# Nanobody substitutions against a Porphyromonas protein-tyrosine-phosphatase

The target is a protein-tyrosine-phosphatase from Porphyromonas.

Target sequence: MWWTRNRTVDIIAAGWLEGMTDIHCHLVPAVDDGSRSLDETRQLIETMHSIGIQRIITTPHIYRRYPHNDSNTLQQEVERLLPDLSDLGVPLTLGAEYMMDEGFEAQLSKPLLTLGSSKFLLVETSFIGAPLDLYRLIQLVISAGAIPMLAHPERYLYMSDGAYSRLRGAGCAFQLNLFSLTGMYGEQVQKRAQQLLERGFYDFVGTDTHRIDFFRKTISSAKTYARYEEPIRALMSNNQTLVATRE

Starting nanobody, numbered sequentially along the chain: QVQLQESGGGLVQAGGSLRLSCTTSGRTSSIYLYSWFRQAPGEEREFVGAINWRFGYTYYADSVKGRFTISRDNAKNTFYLQMNSLKTEDTAVYYCAASGSILGLSNPEYVNYWGQGTQVTVSS

Structure prediction before any mutation:
Amino acid sequence: MWWTRNRTVDIIAAGWLEGMTDIHCHLVPAVDDGSRSLDETRQLIETMHSIGIQRIITTPHIYRRYPHNDSNTLQQEVERLLPDLSDLGVPLTLGAEYMMDEGFEAQLSKPLLTLGSSKFLLVETSFIGAPLDLYRLIQLVISAGAIPMLAHPERYLYMSDGAYSRLRGAGCAFQLNLFSLTGMYGEQVQKRAQQLLERGFYDFVGTDTHRIDFFRKTISSAKTYARYEEPIRALMSNNQTLVATRE
Amino acid sequence: QVQLQESGGGLVQAGGSLRLSCTTSGRTSSIYLYSWFRQAPGEEREFVGAINWRFGYTYYADSVKGRFTISRDNAKNTFYLQMNSLKTEDTAVYYCAASGSILGLSNPEYVNYWGQGTQVTVSS
């Protein structure tokens, strides 16, 4: 039945996020455009837990706009933060979202904030345009012993199908922003996320959560096609491999 | 075009083990999942498990989780289904499959290529 193929569902009410490890969010307070305070971080974690998220890899920006953020400084901030979160019952570890800007190459010579216990390094590019040397930068991540994971490729509207195929062929994994599928970033991004999902281009999924007020609005009206449930749960299952210490 | 060939089916006693092989050939660069499905007489084709070729992630139906394991041999273009602790309910024709979409996990209609099938019979 064609109409049943496009039936929508509220993914929060339907429990799609139960048991999720979130791998992309900005919960370290006052280091980037995410959480501004310990209180906001606590509210974010409580809200994430209430919708089924059981474990978090927080990924503050490493980006020239935030020049104090490097692996050492962010590690110290998280070490100070963790005691104030322990009562929430949600394990939290530190990764990072690396902007592939002109300072990126220097960051690759420092200890890398990969996701969990894995070799995956979360990277992003500008929403306006990719660096001219994008593919060289991807190769540098690999040469540094990591596997590049491109955050929310559906948000780079300037990328062609050829660019996506070339990135995947170079060994780059793709991380879906879940709420792109529910329209958080508008129709163009939503449609692209649907197309990439259906073509099998995604490997992982995250929320890209920043601020509590926007997050609450996002989850209050989160609908997408019911037929995406099993694919999304498969991506969430892949997220578990990032935190596994043994297979 | 992708071609898939199963081998290794047969008769086995309950509690026993069996290993199926699927050899792949052709234009495989667009394939996202290699999968196993099974079909018992009078029933619909049922997902068993799958492997993502690029990164090696595996997926299993709840009915086989912990008993069945998928692995691969890139040099031989072959993936395997190791079936342990077999039950009479596992009796079926087993098909290997290839899909260019993760949607192939949930619906056989999204599978792009099928093998011919191999019979597995588990006797009590």

Every structure and every effect on binding described here is a computed prediction, not a measurement.

Trial 1. The substitution S101T, in the nanobody's CDR3, gives lower predicted affinity than the starting design, which serves as the reference until a variant improves on it. S101 forms a hydrogen bond with the backbone of target E198. Threonine keeps the hydroxyl but adds a methyl group beside it, and the variant cannot be placed reliably on the target. A side chain that reaches the target's backbone may have little room for a branch. Serine stays.

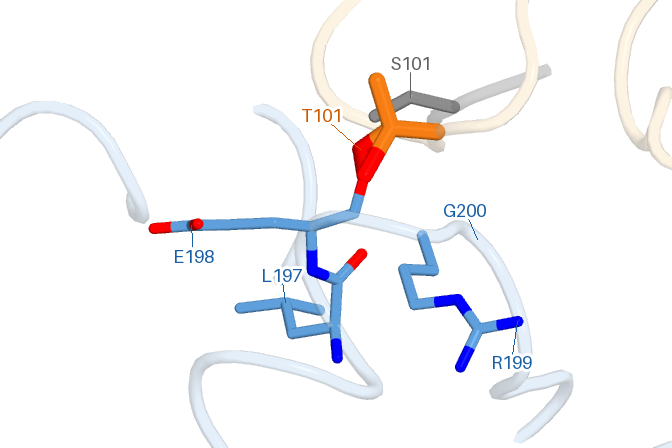
S101T is shown near target L197, E198, R199 and G200, with the old side chain in gray, the new one in orange and the target's residues in blue. In every panel, a dashed line is a polar contact in that particular model; the text counts only contacts that most of the models share.

Trial 2. With L105K, also in CDR3, predicted affinity falls. In the reference, L105 only grazes target E230 and A234. Lysine might seem a good partner for the glutamate, but no dependable binding mode emerges for the variant. Such light contacts do not explain the loss, although leucine could be helping to shape its own loop. The reference keeps L105.

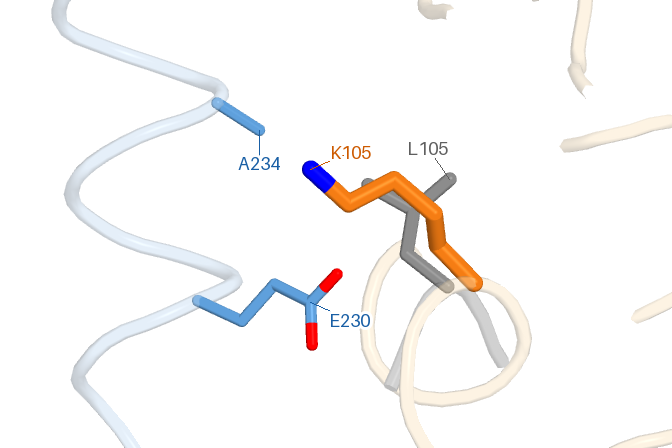
L105K is shown beside target E230 and A234, with the variant superimposed on the reference pose.

Trial 3. Predicted affinity is lower for F55I, in CDR2. The F55 ring rests against target F120, A173 and D203, where it has an aromatic partner and a small nonpolar one. Isoleucine is also hydrophobic, but it is shorter and branched, and the variant's position on the target is uncertain. This suggests that the site depends on the shape of the flat phenyl ring as well as its nonpolar character. F55 is retained.

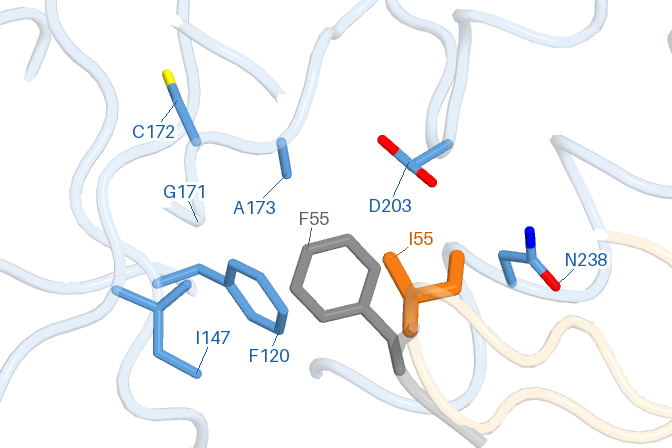
F55I is overlaid on the reference pose among target residues including F120, I147, A173 and D203.

Trial 4. L103S, in CDR3, lowers predicted affinity. The reference leucine lies against target E198 and P231, where it can cover the carbon portion of the glutamate and the proline ring. The serine variant has no convincing modelled complex. A short polar side chain probably cannot cover the same surface, and the substitution is dropped.

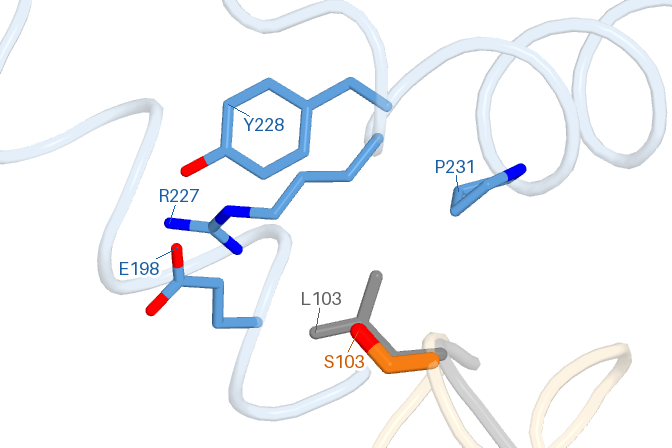
L103S is overlaid on the reference pose near target E198, R227, Y228 and P231.

Trial 5. When CDR3 carries I102F, predicted affinity falls. I102 sits against a nonpolar helical surface formed by target L197, P231, A234 and L235. Phenylalanine matches that chemistry in principle, yet the variant finds no well-defined placement. One plausible reading is that the rigid ring is too bulky to let the loop settle against the helices. The reference is unchanged.

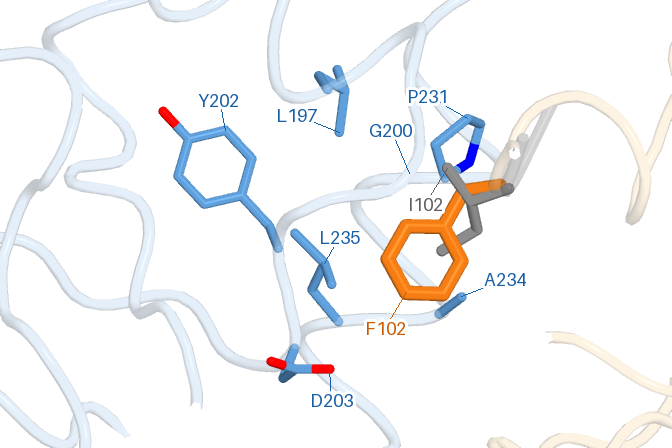
I102F is shown with nearby target residues including L197, P231, A234 and L235.

Trial 6. The CDR3 substitution S101L leaves predicted affinity lower. Leucine has no hydroxyl with which to reproduce the serine's hydrogen bond to the backbone of target E198, and the variant's binding mode is unresolved. Threonine and leucine differ in polarity but are both larger than serine, so size may be the common problem. S101 remains.

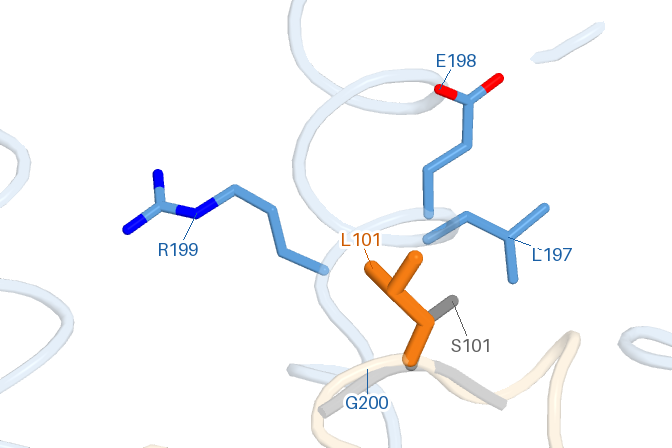
S101L is shown alongside target L197, E198, R199 and G200.

Trial 7. With Y57M, in CDR2, predicted affinity rises. Y57 contacts target F204, N238 and T241, whereas methionine keeps F204 and N238 and gives up T241. Elsewhere, binder I102 loses its contact with target P231, and binder S106 no longer nestles against target E230. Lost contacts do not explain a gain, but a side chain without tyrosine's hydroxyl may sit more comfortably beside the target's F204. The Y57M design becomes the reference.

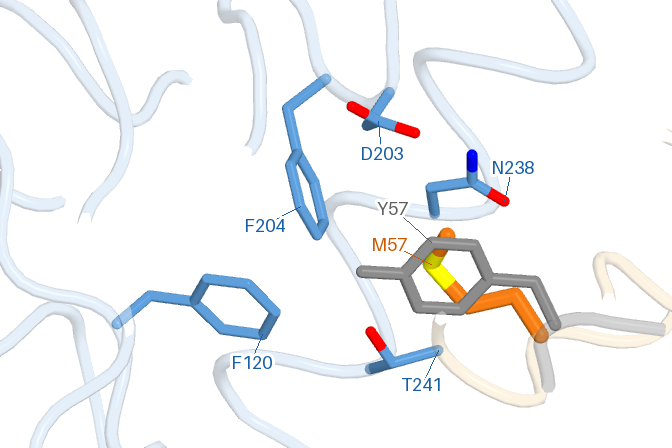
Y57M is shown with target F120, D203, F204, N238 and T241.

Trial 8. F55Y, in CDR2, makes predicted affinity fall sharply. Tyrosine adds only a hydroxyl to the ring that lies on target F120, A173 and D203, yet the variant can no longer be positioned with confidence. The hydroxyl may crowd the site or be buried without a hydrogen-bonding partner. Together with F55I, this points to a close fit around phenylalanine, which the reference keeps.

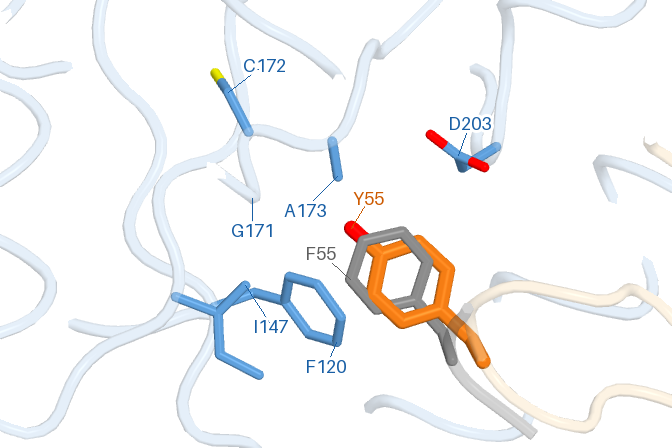
F55Y is shown among target F120, I147, G171, C172, A173 and D203.

Trial 9. Combining Y32M in CDR1 with S106N in CDR3 gives lower predicted affinity. Y32 lies over target G200 and hydrogen-bonds to the backbone of target Y202, while methionine only brushes the target's R168 and G200. Asparagine at 106 preserves the serine's hydrogen bond to target E230 and adds close contact with it. Binder I102 also shifts from target A234 to G200. Weaker contact at position 32 is the more evident cost, but the trial does not separate the substitutions. Neither is carried forward.

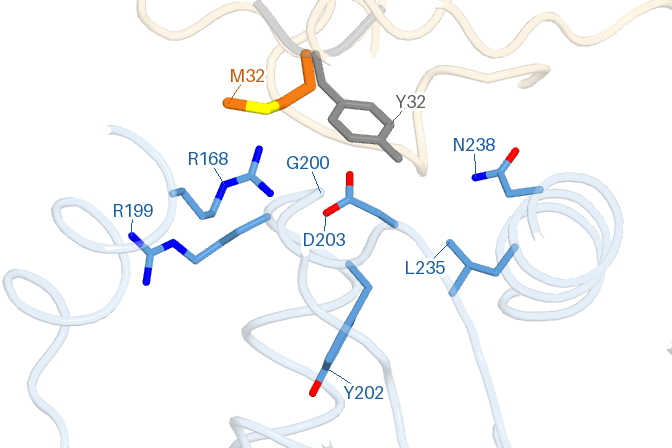
Y32M is shown near target residues including R168, G200 and Y202.

Trial 10. For R54W with F55A, both in CDR2, predicted affinity is much lower. R54 forms a salt bridge with target D203 and hydrogen bonds to the backbone of target R168 and C172, and it lies against R168 despite their shared positive charge. Tryptophan cannot supply the salt bridge, while alanine removes the ring that meets target F120, A173 and D203. The variant has no trustworthy pose, and either loss could be responsible. Both substitutions are discarded.

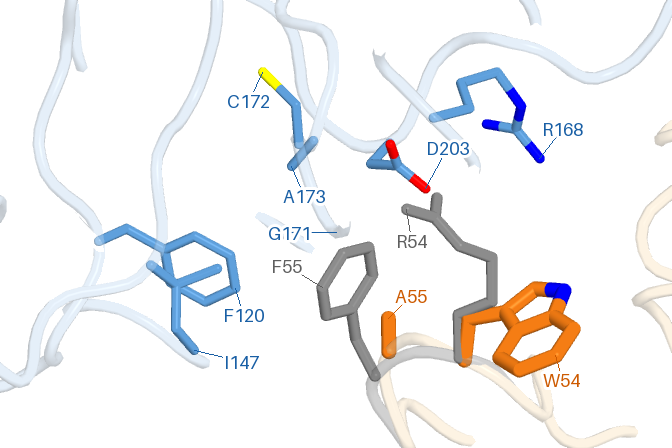
R54W and F55A are superimposed on the reference pose near target residues including F120, R168, C172, A173 and D203.

Trial 11. Pairing Y32F in CDR1 with Y59N in CDR2 leaves predicted affinity essentially unchanged. F32 loses the hydrogen bond to the backbone of target Y202, but keeps target G200 and adds R199. N59 still touches target A234 but gives up the tyrosine's contact and hydrogen bond with N238. Elsewhere, binder F55 gains target I147, and binder L103 loses target P231. Binder I102 trades target A234 and L235 for L197 and a backbone-to-backbone hydrogen bond with E198. These gains and losses may offset each other, so neither substitution can be called neutral alone. The Y57M design remains the reference.

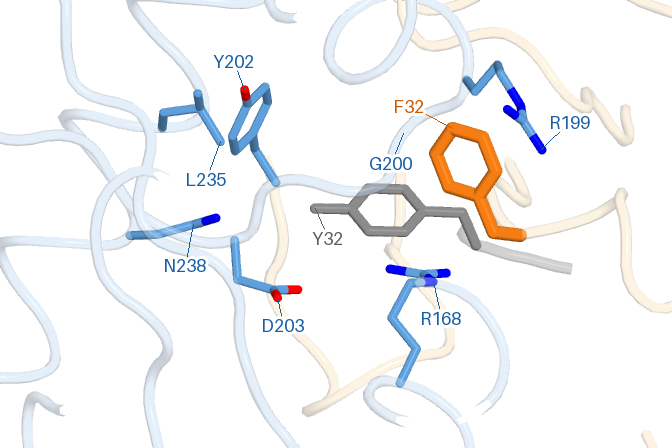
Y32F is shown near target residues including R199, G200 and Y202.

Trial 12. With L103G, in CDR3, predicted affinity falls steeply. Glycine removes the side chain that rests on target E198 and P231, and the modelled complex becomes unreliable. The loss is large where that from L103S is more moderate, though the two are judged against different references. Both results fit a need for nonpolar bulk here, and glycine may also make the loop too flexible. L103 is kept.

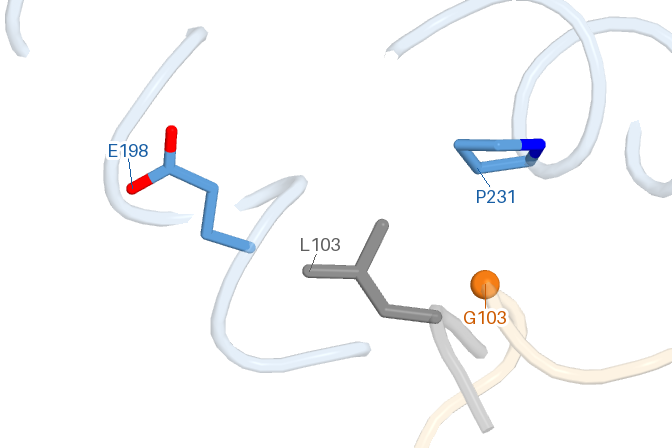
L103G is shown beside target E198 and P231.

Trial 13. R54W together with F55L, in CDR2, gives far lower predicted affinity. Leucine preserves more hydrophobic bulk for target F120 and A173 than the alanine of trial 10, but the variant still lacks a credible placement. Both trials remove the arginine that pairs with target D203 and bonds to the target's backbone, which makes R54W a reasonable suspect. It is never tested alone, however, and single substitutions at binder position 55 already reduce predicted affinity. R54 and F55 stay.

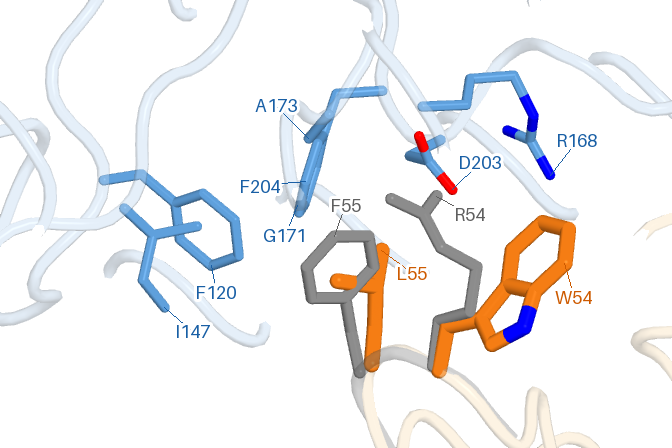
F55L and R54W are overlaid on the reference pose among target residues including F120, R168, A173 and D203.

Trial 14. Predicted affinity falls with M57L in CDR2 and G104A in CDR3. Leucine touches target F204 and N238 just as methionine does, and neither residue at 104 makes lasting contact with the target. The differences appear elsewhere: binder N52 gains a hydrogen bond to target D203, binder Y32 loses its bond to the backbone of target Y202, and binder I102 exchanges target A234 for L197 and P231. These mixed changes offer no clear cause. Leucine's branch could fit less well, or alanine could restrict the bend of CDR3. Neither is adopted.

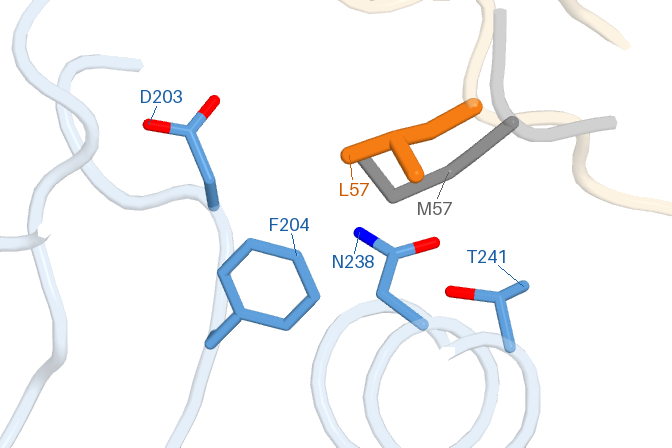
M57L is shown with target D203, F204, N238 and T241.

Trial 15. When CDR3 carries I102S, predicted affinity rises sharply. In the reference, isoleucine leans on target A234 and L235. Serine instead touches target P231 and hydrogen-bonds to the backbone of target L197, while its own backbone bonds to that of target E198. Next door, binder L103 moves off target P231 and onto R227 and Y228, and binder Y32 loses its bond to the backbone of target Y202. The small polar residue appears to let the loop reseat against the target's backbone, a reading that also fits the loss with bulky I102F. The design with M57 and S102 becomes the reference.

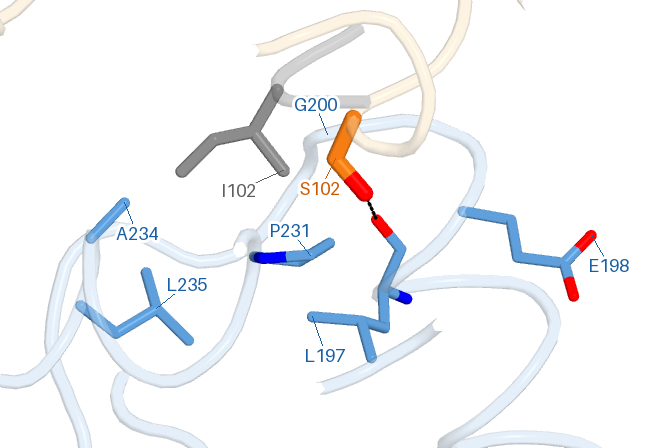
I102S is shown among target L197, E198, G200, P231, A234 and L235.

Trial 16. With M57F in CDR2 and S106R in CDR3, predicted affinity is higher. Phenylalanine keeps target F204 and N238 and reaches T241, recovering the contacts of the original tyrosine without its hydroxyl. Arginine replaces the serine's hydrogen bond to target E230 with a salt bridge and also lies against that glutamate. Broader ring contact and charge pairing could each help, and their shares cannot be separated. Both substitutions enter the reference.

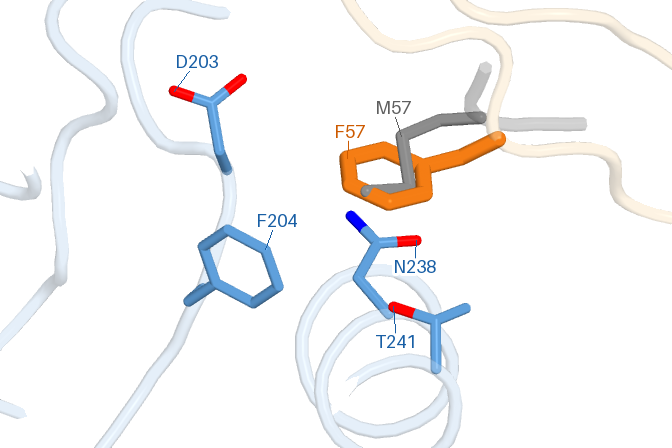
M57F is shown beside target D203, F204, N238 and T241.

Trial 17. Y59S, in CDR2, leaves predicted affinity much lower. Y59 rests on target A234 and N238 and hydrogen-bonds to N238, whereas serine makes no persistent contact with the target. Its hydroxyl is probably held on too short a side chain to reach this helix. Asparagine still reaches target A234 in trial 11, which may help explain that milder result, although Y32F and a different reference complicate the comparison. Y59 is retained.

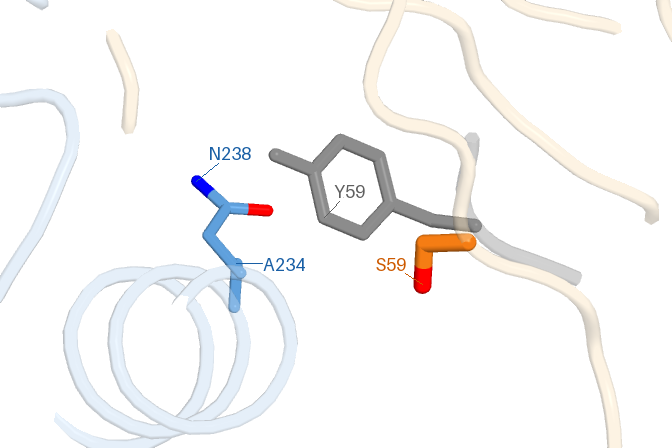
Y59S is shown near target A234 and N238.

The best design overall comes from trial 16. It differs from the starting nanobody by Y57F, I102S and S106R, its predicted affinity is much higher, and its interface is modelled with confidence.

Final nanobody sequence: QVQLQESGGGLVQAGGSLRLSCTTSGRTSSIYLYSWFRQAPGEEREFVGAINWRFGFTYYADSVKGRFTISRDNAKNTFYLQMNSLKTEDTAVYYCAASGSSLGLRNPEYVNYWGQGTQVTVSS

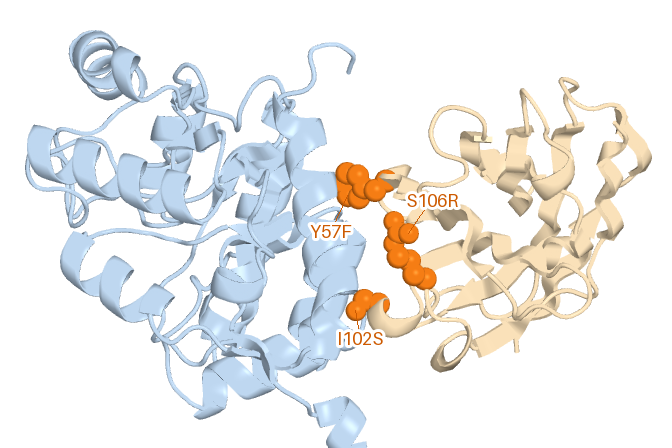
The whole final complex is shown with the target in pale blue, the binder in pale orange and the side chains that differ from the start as orange spheres.

In CDR2, the predictions favor an arginine at 54 that pairs with target D203 and bonds to the backbone of target R168 and C172, although that position is only ever changed together with 55. They favor phenylalanine at 55 against target F120 and A173, methionine or phenylalanine at 57 beside target F204 and N238, and tyrosine at 59 reaching target A234 and N238. In CDR1, an aromatic ring at 32 over target G200 seems useful, while its hydrogen bond appears dispensable.

In CDR3, the predictions favor serines at 101 and 102 that bond to the target's backbone at L197 and E198, followed by a leucine at 103 against target E198, R227 and Y228. Arginine at 106 suits target E230, though its benefit is seen only alongside F57. They argue against bulkier residues at 101 or 102, very small ones at 59 or 103, lysine at 105, and either removing the ring at 55 or adding a hydroxyl to it.